Mutational analysis of a nanobody designed against a tail assembly chaperone

The target was the tail assembly chaperone of an unclassified Bingvirus.

Target sequence: MAVIKKEITFTNIDGEEVTEEWWFGLEPSDVVDMEIAHLPNPAQYLMQIMEDHDSRALLELWRELMWRSAGKRVGKLFVKDEATLREFKYGGAYNAIFSEVCSSDDIGAAFFTSILPENIQQKIKEETNQEFTEQQLLEMSDEDFDRIAGTDTKKMSQQHFMIAYQRRSRKLGKTA

Starting nanobody, numbered sequentially along the chain: EVQLVESGGGLVQAGGSLRLSCVASGITLPGIGRAWYRQPPGNERDWVATIFFWLKYYADSVKGRFTVSRDNAKNTLYLQMNSLEPEDTATYYCWDYFSEIWGQGTLVTVSS

Co-folded model of the target and the binder:
Amino acid sequence: MAVIKKEITFTNIDGEEVTEEWWFGLEPSDVVDMEIAHLPNPAQYLMQIMEDHDSRALLELWRELMWRSAGKRVGKLFVKDEATLREFKYGGAYNAIFSEVCSSDDIGAAFFTSILPENIQQKIKEETNQEFTEQQLLEMSDEDFDRIAGTDTKKMSQQHFMIAYQRRSRKLGKTA
Amino acid sequence: EVQLVESGGGLVQAGGSLRLSCVASGITLPGIGRAWYRQPPGNERDWVATIFFWLKYYADSVKGRFTVSRDNAKNTLYLQMNSLEPEDTATYYCWDYFSEIWGQGTLVTVSS
Repeated sequence: MAVIKKEITFTNIDGEEVTEEWWFGLEPSDVVDMEIAHLPNPAQYLMQIMEDHDSRALLELWRELMWRSAGKRVGKLFVKDEATLREFKYGGAYNAIFSEVCSSDDIGAAFFTSILPENIQQKIKEETNQEFTEQQLLEMSDEDFDRIAGTDTKKMSQQHFMIAYQRRSRKLGKTA
Repeated sequence: EVQLVESGGGLVQAGGSLRLSCVASGITLPGIGRAWYRQPPGNERDWVATIFFWLKYYADSVKGRFTVSRDNAKNTLYLQMNSLEPEDTATYYCWDYFSEIWGQGTLVTVSS
């Protein structure tokens, strides 16, 4: 079970500044209850929403994701019952964490990759032209690099070609 | 109040490159996403590319040729367009998913 802890500070209905501990995570069983779970290709659905500039659908999908992932730790249990969800939605924590997550690429990336099940993350990666850092491209497996860059050096992008050359050089240097 | 201003359009020969910029002002939530769309003469506005958090999505017609990026410090979205074709001729628009506004557009003309 992959969960992330967040300390969330906000002003409650009484005007008091409070800090609450919230935990976030999705298991495959959580995903089954989401509207997107019944689609044959969730990443394609997301792309269609983006293609149609449907901001409402995108925000609703994001809201459902956050609401479905939020819970509290009770001893060794991760509790996501209806009472806990009601507290998250209406107590102020949701609005506070929503703004934080959506304002920073690093916080958003950490949140997203920590709460989604691994199989869903892989499908999303397969559907994006994600920019990889030079270090990531150098360190990934040969199989992953071939899938991203292709094996025909005449058809590679300039970036991928330079990385392919560097990967070969590192292997030759290691054996020499 | 959020405002988007595109720039960098112009006339370029087929095979050339252009870099478009979209500067945003006002309150934004960049993680929700921003996108490039284009409207070819006499046609509907078509999706080109979206940045959603760190994830980048492209229309099939531009994959491998166009790269979307952003600079959060400058609140600026970029579109690097390489290997341009006459079919890429269009007015290019910036869209912000959070504020639901369009920019005014910048014209790109690709001559054969």

Effects on binding were inferred from models of the complex, so structures and outcomes alike were computed, not measured.

1. The predicted affinity of the Y57→Q + Y97→D variant came out far behind that of the starting design, which remained the reference (the best design so far). Binder Y57 had lain against target L46, M47, M50 and T128, and binder Y97 against target M50, H53, S55 and L58. The variant could not be placed reliably. Polar replacements probably suited this largely hydrophobic surface poorly, although neither mutation was isolated.

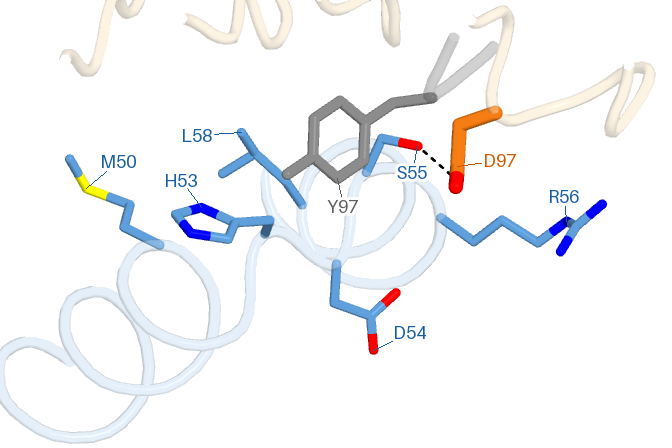
Y97→D near target M50, H53, S55 and L58, with the old side chain in gray, the new one in orange and target residues in blue. Only one of the repeated predictions is pictured each time, with dashes for its possible hydrogen bonds; the description keeps to bonds found in a majority of the models.

2. Given I32→F + Y57→L, the nanobody was predicted to bind better, and both mutations were carried forward. Binder I32 had touched target L59, F98 and C102, whereas F32 reached target L58, L59, W62 and F98, a plausible setting for an aromatic ring. Binder L57 retained target L46, M50 and T128 but not M47, and the backbone of binder W54 gained a hydrogen bond to target Q130. Either mutation may have supplied the benefit.

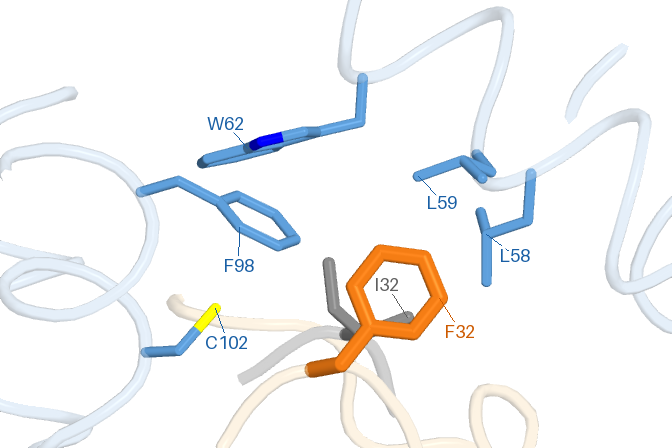
I32→F among target L58, L59, W62, F98 and C102.

3. What L55→E produced was far weaker predicted binding, and the reference stood. Binder L55 had rested against target I124 and Q130; with glutamate there, no dependable arrangement of the complex emerged. The cost of partly burying a charge beside an isoleucine offered a likely explanation.

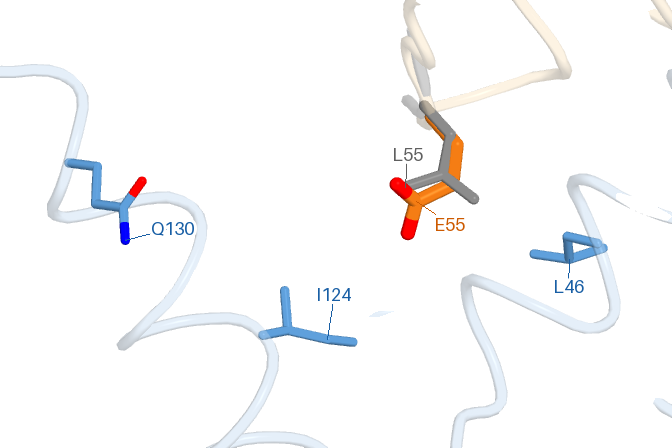
L55→E beside target L46, I124 and Q130.

4. Computed affinity following W95→N + D96→W turned out far lower, and the pair was dropped. Binder W95 had leaned on target H53, while binder D96 had only grazed target S55. The variant had no convincing binding mode, so the loss of one indole ring could not be distinguished from possible crowding by the new one.

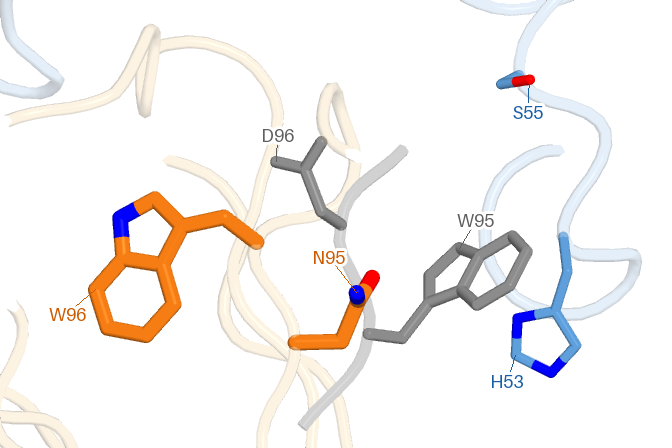
W95→N + D96→W beside target H53 and S55.

5. I51→K + F52→A was predicted to make the nanobody a more potent binder, and this variant became the reference. Binder I51 had scarcely reached target D105, but the longer, positively charged K51 formed a salt bridge with it. Binder A52 gave up the contact of F52 with target L58 and made no steady one in this model. The charge pair was a plausible source of the gain, although removing a bulky ring may also have helped.

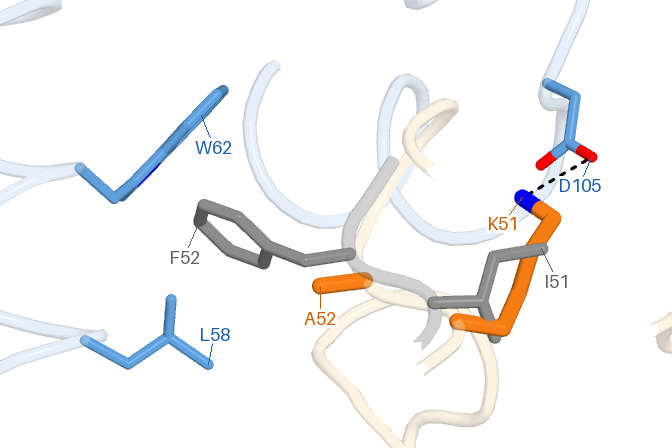
I51→K + F52→A with target L58, W62 and D105.

6. The modelled effect of F53→H + E100→I on binding was a large reduction, and neither mutation was kept. Binder F53 had contacted target W62, V101 and C102; H53 lost V101 but added target G108 and F112. Binder residue 100 touched target S55 in both forms. Elsewhere, hydrogen bonds were gained while the salt bridge from binder K56 to target E131 disappeared. These contacts did not readily explain the decline, though histidine may have been too polar for its surroundings.

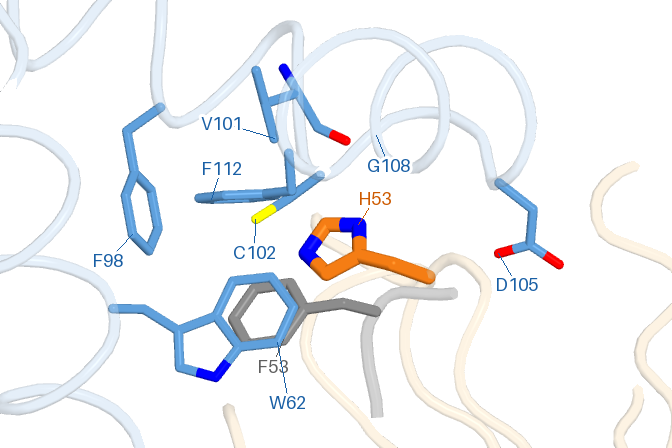
F53→H among target W62, V101, C102, G108 and F112.

7. Set against the reference, the F53→V + Y97→F variant came out far behind in predicted affinity and was discarded. The nanobody shifted on the target, and neither new side chain held a stable contact. Binder position 53 thus lost target W62, V101 and C102, and position 97 lost target M50, H53, D54, S55 and L58. This round alone could not show which mutation caused the movement.

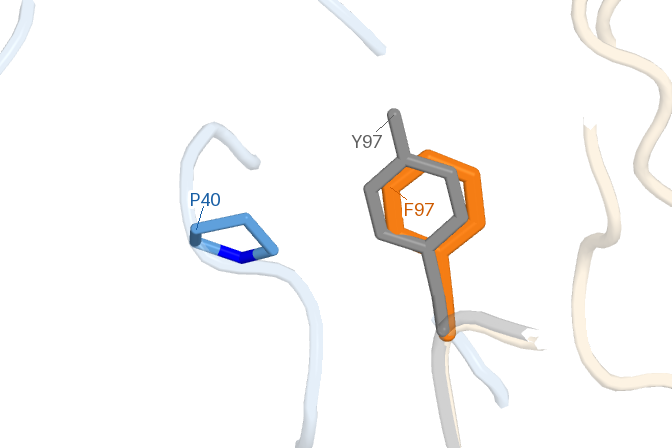
Y97→F with target P40, the old binder superimposed on the new pose.

8. With F32→W + F53→R, the nanobody was expected to bind far worse, leaving the reference unchanged. Binder F32 had sat against target L58, L59, F98 and C102, sharing the last with binder F53. No trustworthy placement was found for the variant. Tryptophan may have been too large for this nonpolar patch, or the charge of arginine too costly to bury.

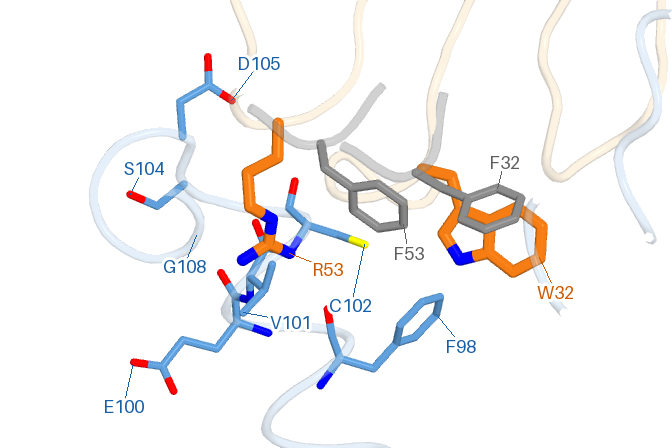
F32→W + F53→R, overlaid on the earlier design's pose, near target F98, V101, C102 and D105.

9. L55→H + Y97→K produced much weaker computed binding and was not retained. Binder L55 had only brushed target L46, I124 and Q130, whereas binder Y97 had fitted among target M50, H53, D54, S55 and L58. The variant's position was uncertain. Exchanging that well-seated ring for a flexible, charged chain seemed the likelier cause, but the histidine could not be excluded.

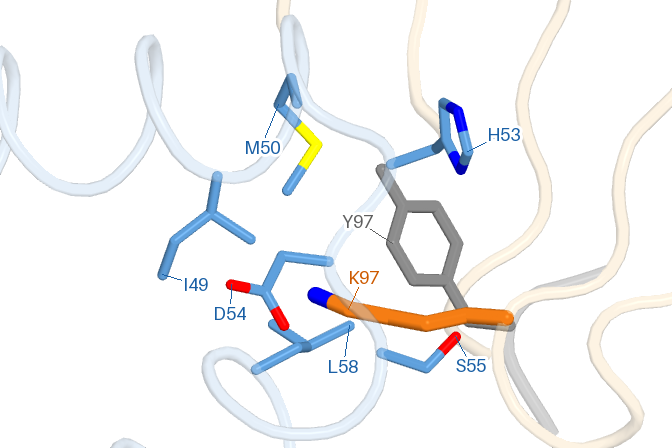
Y97→K, placed on the earlier design's pose, near target M50, H53, S55 and L58.

10. After G31→S + F32→K, predicted affinity turned out much lower, and the reference held. The backbone of binder G31 had been hydrogen-bonded to that of target C102, next to the hydrophobic site of binder F32. The new contacts could not be established. Serine might have disturbed the loop's shape, while lysine would have brought a charge toward target L58, L59 and F98.

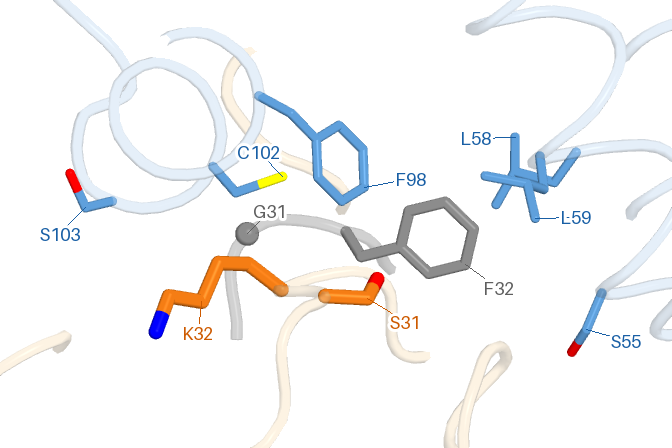
G31→S + F32→K, superimposed on the earlier design's pose, near target L58, L59, F98 and C102.

11. F53→S rendered the nanobody a far less potent binder in the prediction and was rejected. No reliable complex was obtained, and a small polar side chain could hardly have spanned target W62, V101 and C102 as binder F53 had. Being a single mutation, it gave direct evidence that the modelled interface depended on this phenylalanine.

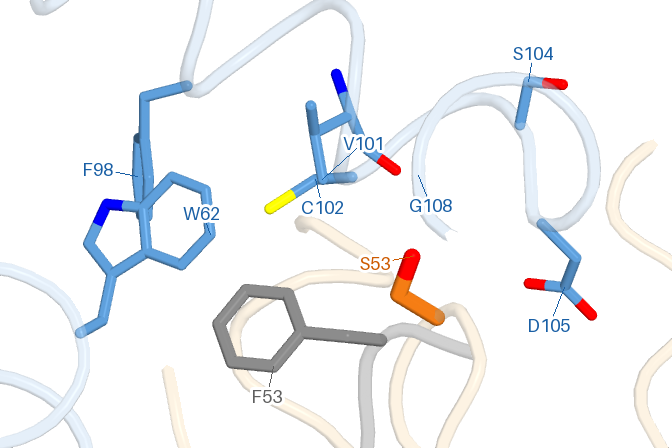
F53→S, overlaid on the earlier design's pose, near target W62, F98, V101 and C102.

12. The predicted effect of Y97→F on binding was roughly neutral, so the reference kept its tyrosine. Binder F97 preserved the contacts with target M50, H53, D54, S55 and L58, including the backbone hydrogen bond to S55. The hydroxyl therefore appeared dispensable, which pointed to F53→V as the main liability in round 7. The salt bridge between binder K56 and target E131 was lost without evident cost.

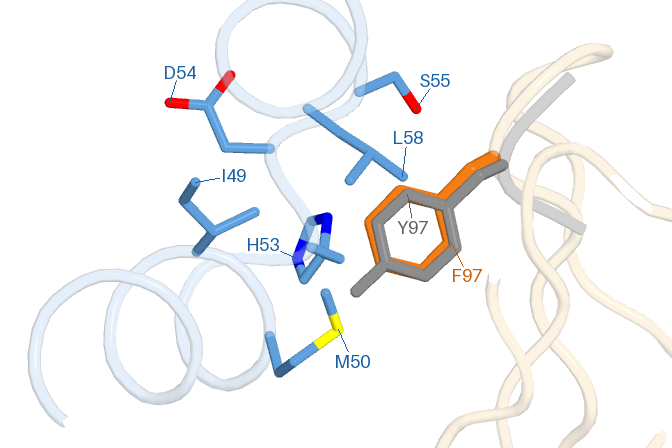
Y97→F among target M50, H53, D54, S55 and L58.

13. The computed affinity of the F53→R + K56→I variant fell far behind that of the reference, which was retained. The mutations removed both the binder ring that met target W62, V101 and C102 and the lysine that paired with target E131, and no credible binding mode remained. Earlier rounds suggested that losing F53 could have sufficed.

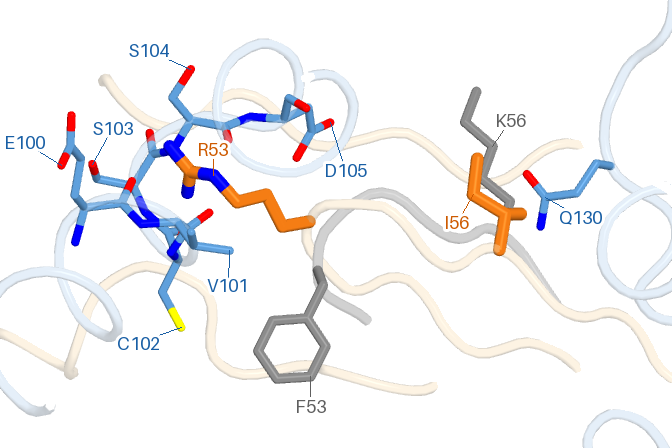
F53→R + K56→I, placed on the earlier design's pose, near target V101, C102, D105 and Q130.

14. Given L29→R, the nanobody was predicted to bind far worse, and leucine was kept. Binder L29 had nestled against target F98 and C102, whereas R29 found no lasting partner on the target. This patch presumably favored a compact hydrocarbon side chain and offered little to compensate a charge.

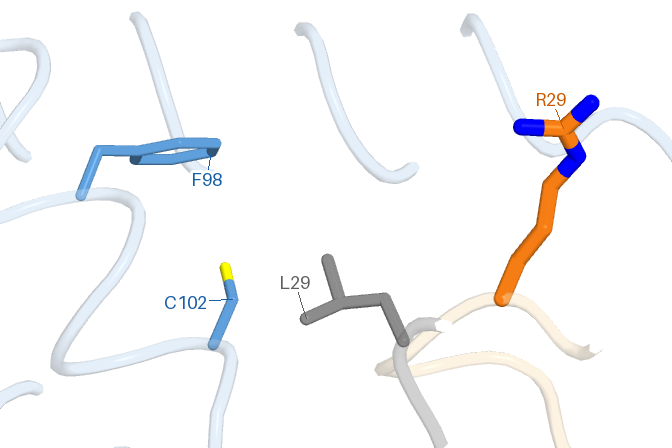
L29→R beside target F98 and C102.

15. What F32→I + F53→P produced was far weaker modelled binding, and the pair was set aside. Both binder phenylalanines had engaged the surface around target C102, and the variant could not be positioned with confidence. Because I32 had been compatible with the starting complex, proline was the stronger suspect: it removed an aromatic ring and would also have constrained the backbone.

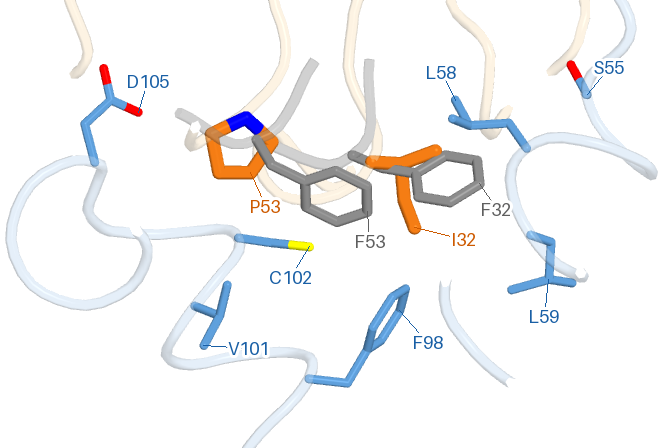
F32→I + F53→P, superimposed on the earlier design's pose, near target L58, L59, F98, V101 and C102.

16. Predicted affinity following K56→I turned out higher, and the mutation was adopted. Binder K56 had formed a salt bridge with target E131, whereas I56 only skimmed target Q130. Nearby, binder L55 gained contacts with target L46 and W62, and binder L57 exchanged target T128 for Q130, although binder Y97 lost target M50. The benefit may thus have been indirect, arising from better seating of the CDR2 loop. The result also implicated F53→R in round 13.

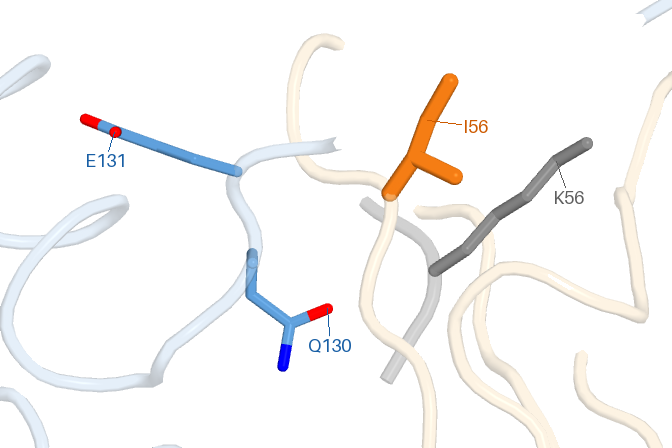
K56→I beside target Q130 and E131.

The best design overall carried I32→F + I51→K + F52→A + K56→I + Y57→L. It was predicted to bind far better than the starting nanobody, and its interface was modelled with confidence.

Final sequence: EVQLVESGGGLVQAGGSLRLSCVASGITLPGFGRAWYRQPPGNERDWVATKAFWLILYADSVKGRFTVSRDNAKNTLYLQMNSLEPEDTATYYCWDYFSEIWGQGTLVTVSS

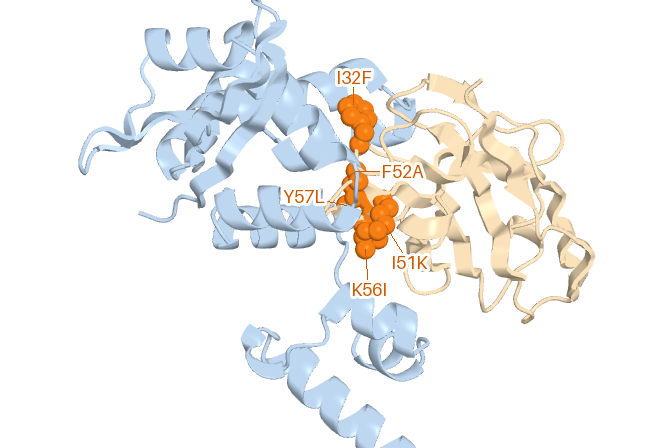
The whole final complex, with the target in pale blue, the binder in pale orange and side chains that differ from the start as orange spheres.

Taken together, the predictions favored a binder that presented nonpolar side chains to the target's helices. The clearest requirements were phenylalanine at binder position 53, against target W62, V101, C102, G108 and F112, and hydrophobic residues such as leucine at binder positions 29 and 55, facing target F98 and C102 and target L46 and W62, respectively. Binder F32 and L57, introduced together, extended this surface, as did W54, which was never varied. Binder position 97 accepted either tyrosine or phenylalanine, and shared target H53 with binder W95.

The favored polar contacts included the backbone hydrogen bond from binder G31 to target C102 and the salt bridge from binder K51 to target D105, although neither was tested alone. Alanine sufficed at binder position 52, and isoleucine was preferred to a salt-bridging lysine at 56. The changes to avoid, according to the predictions, were charges such as arginine at binder position 29 or glutamate at 55, probably charges at 32 and 97 as well, and above all the replacement of F53, which accompanied a large predicted loss whenever it was tried.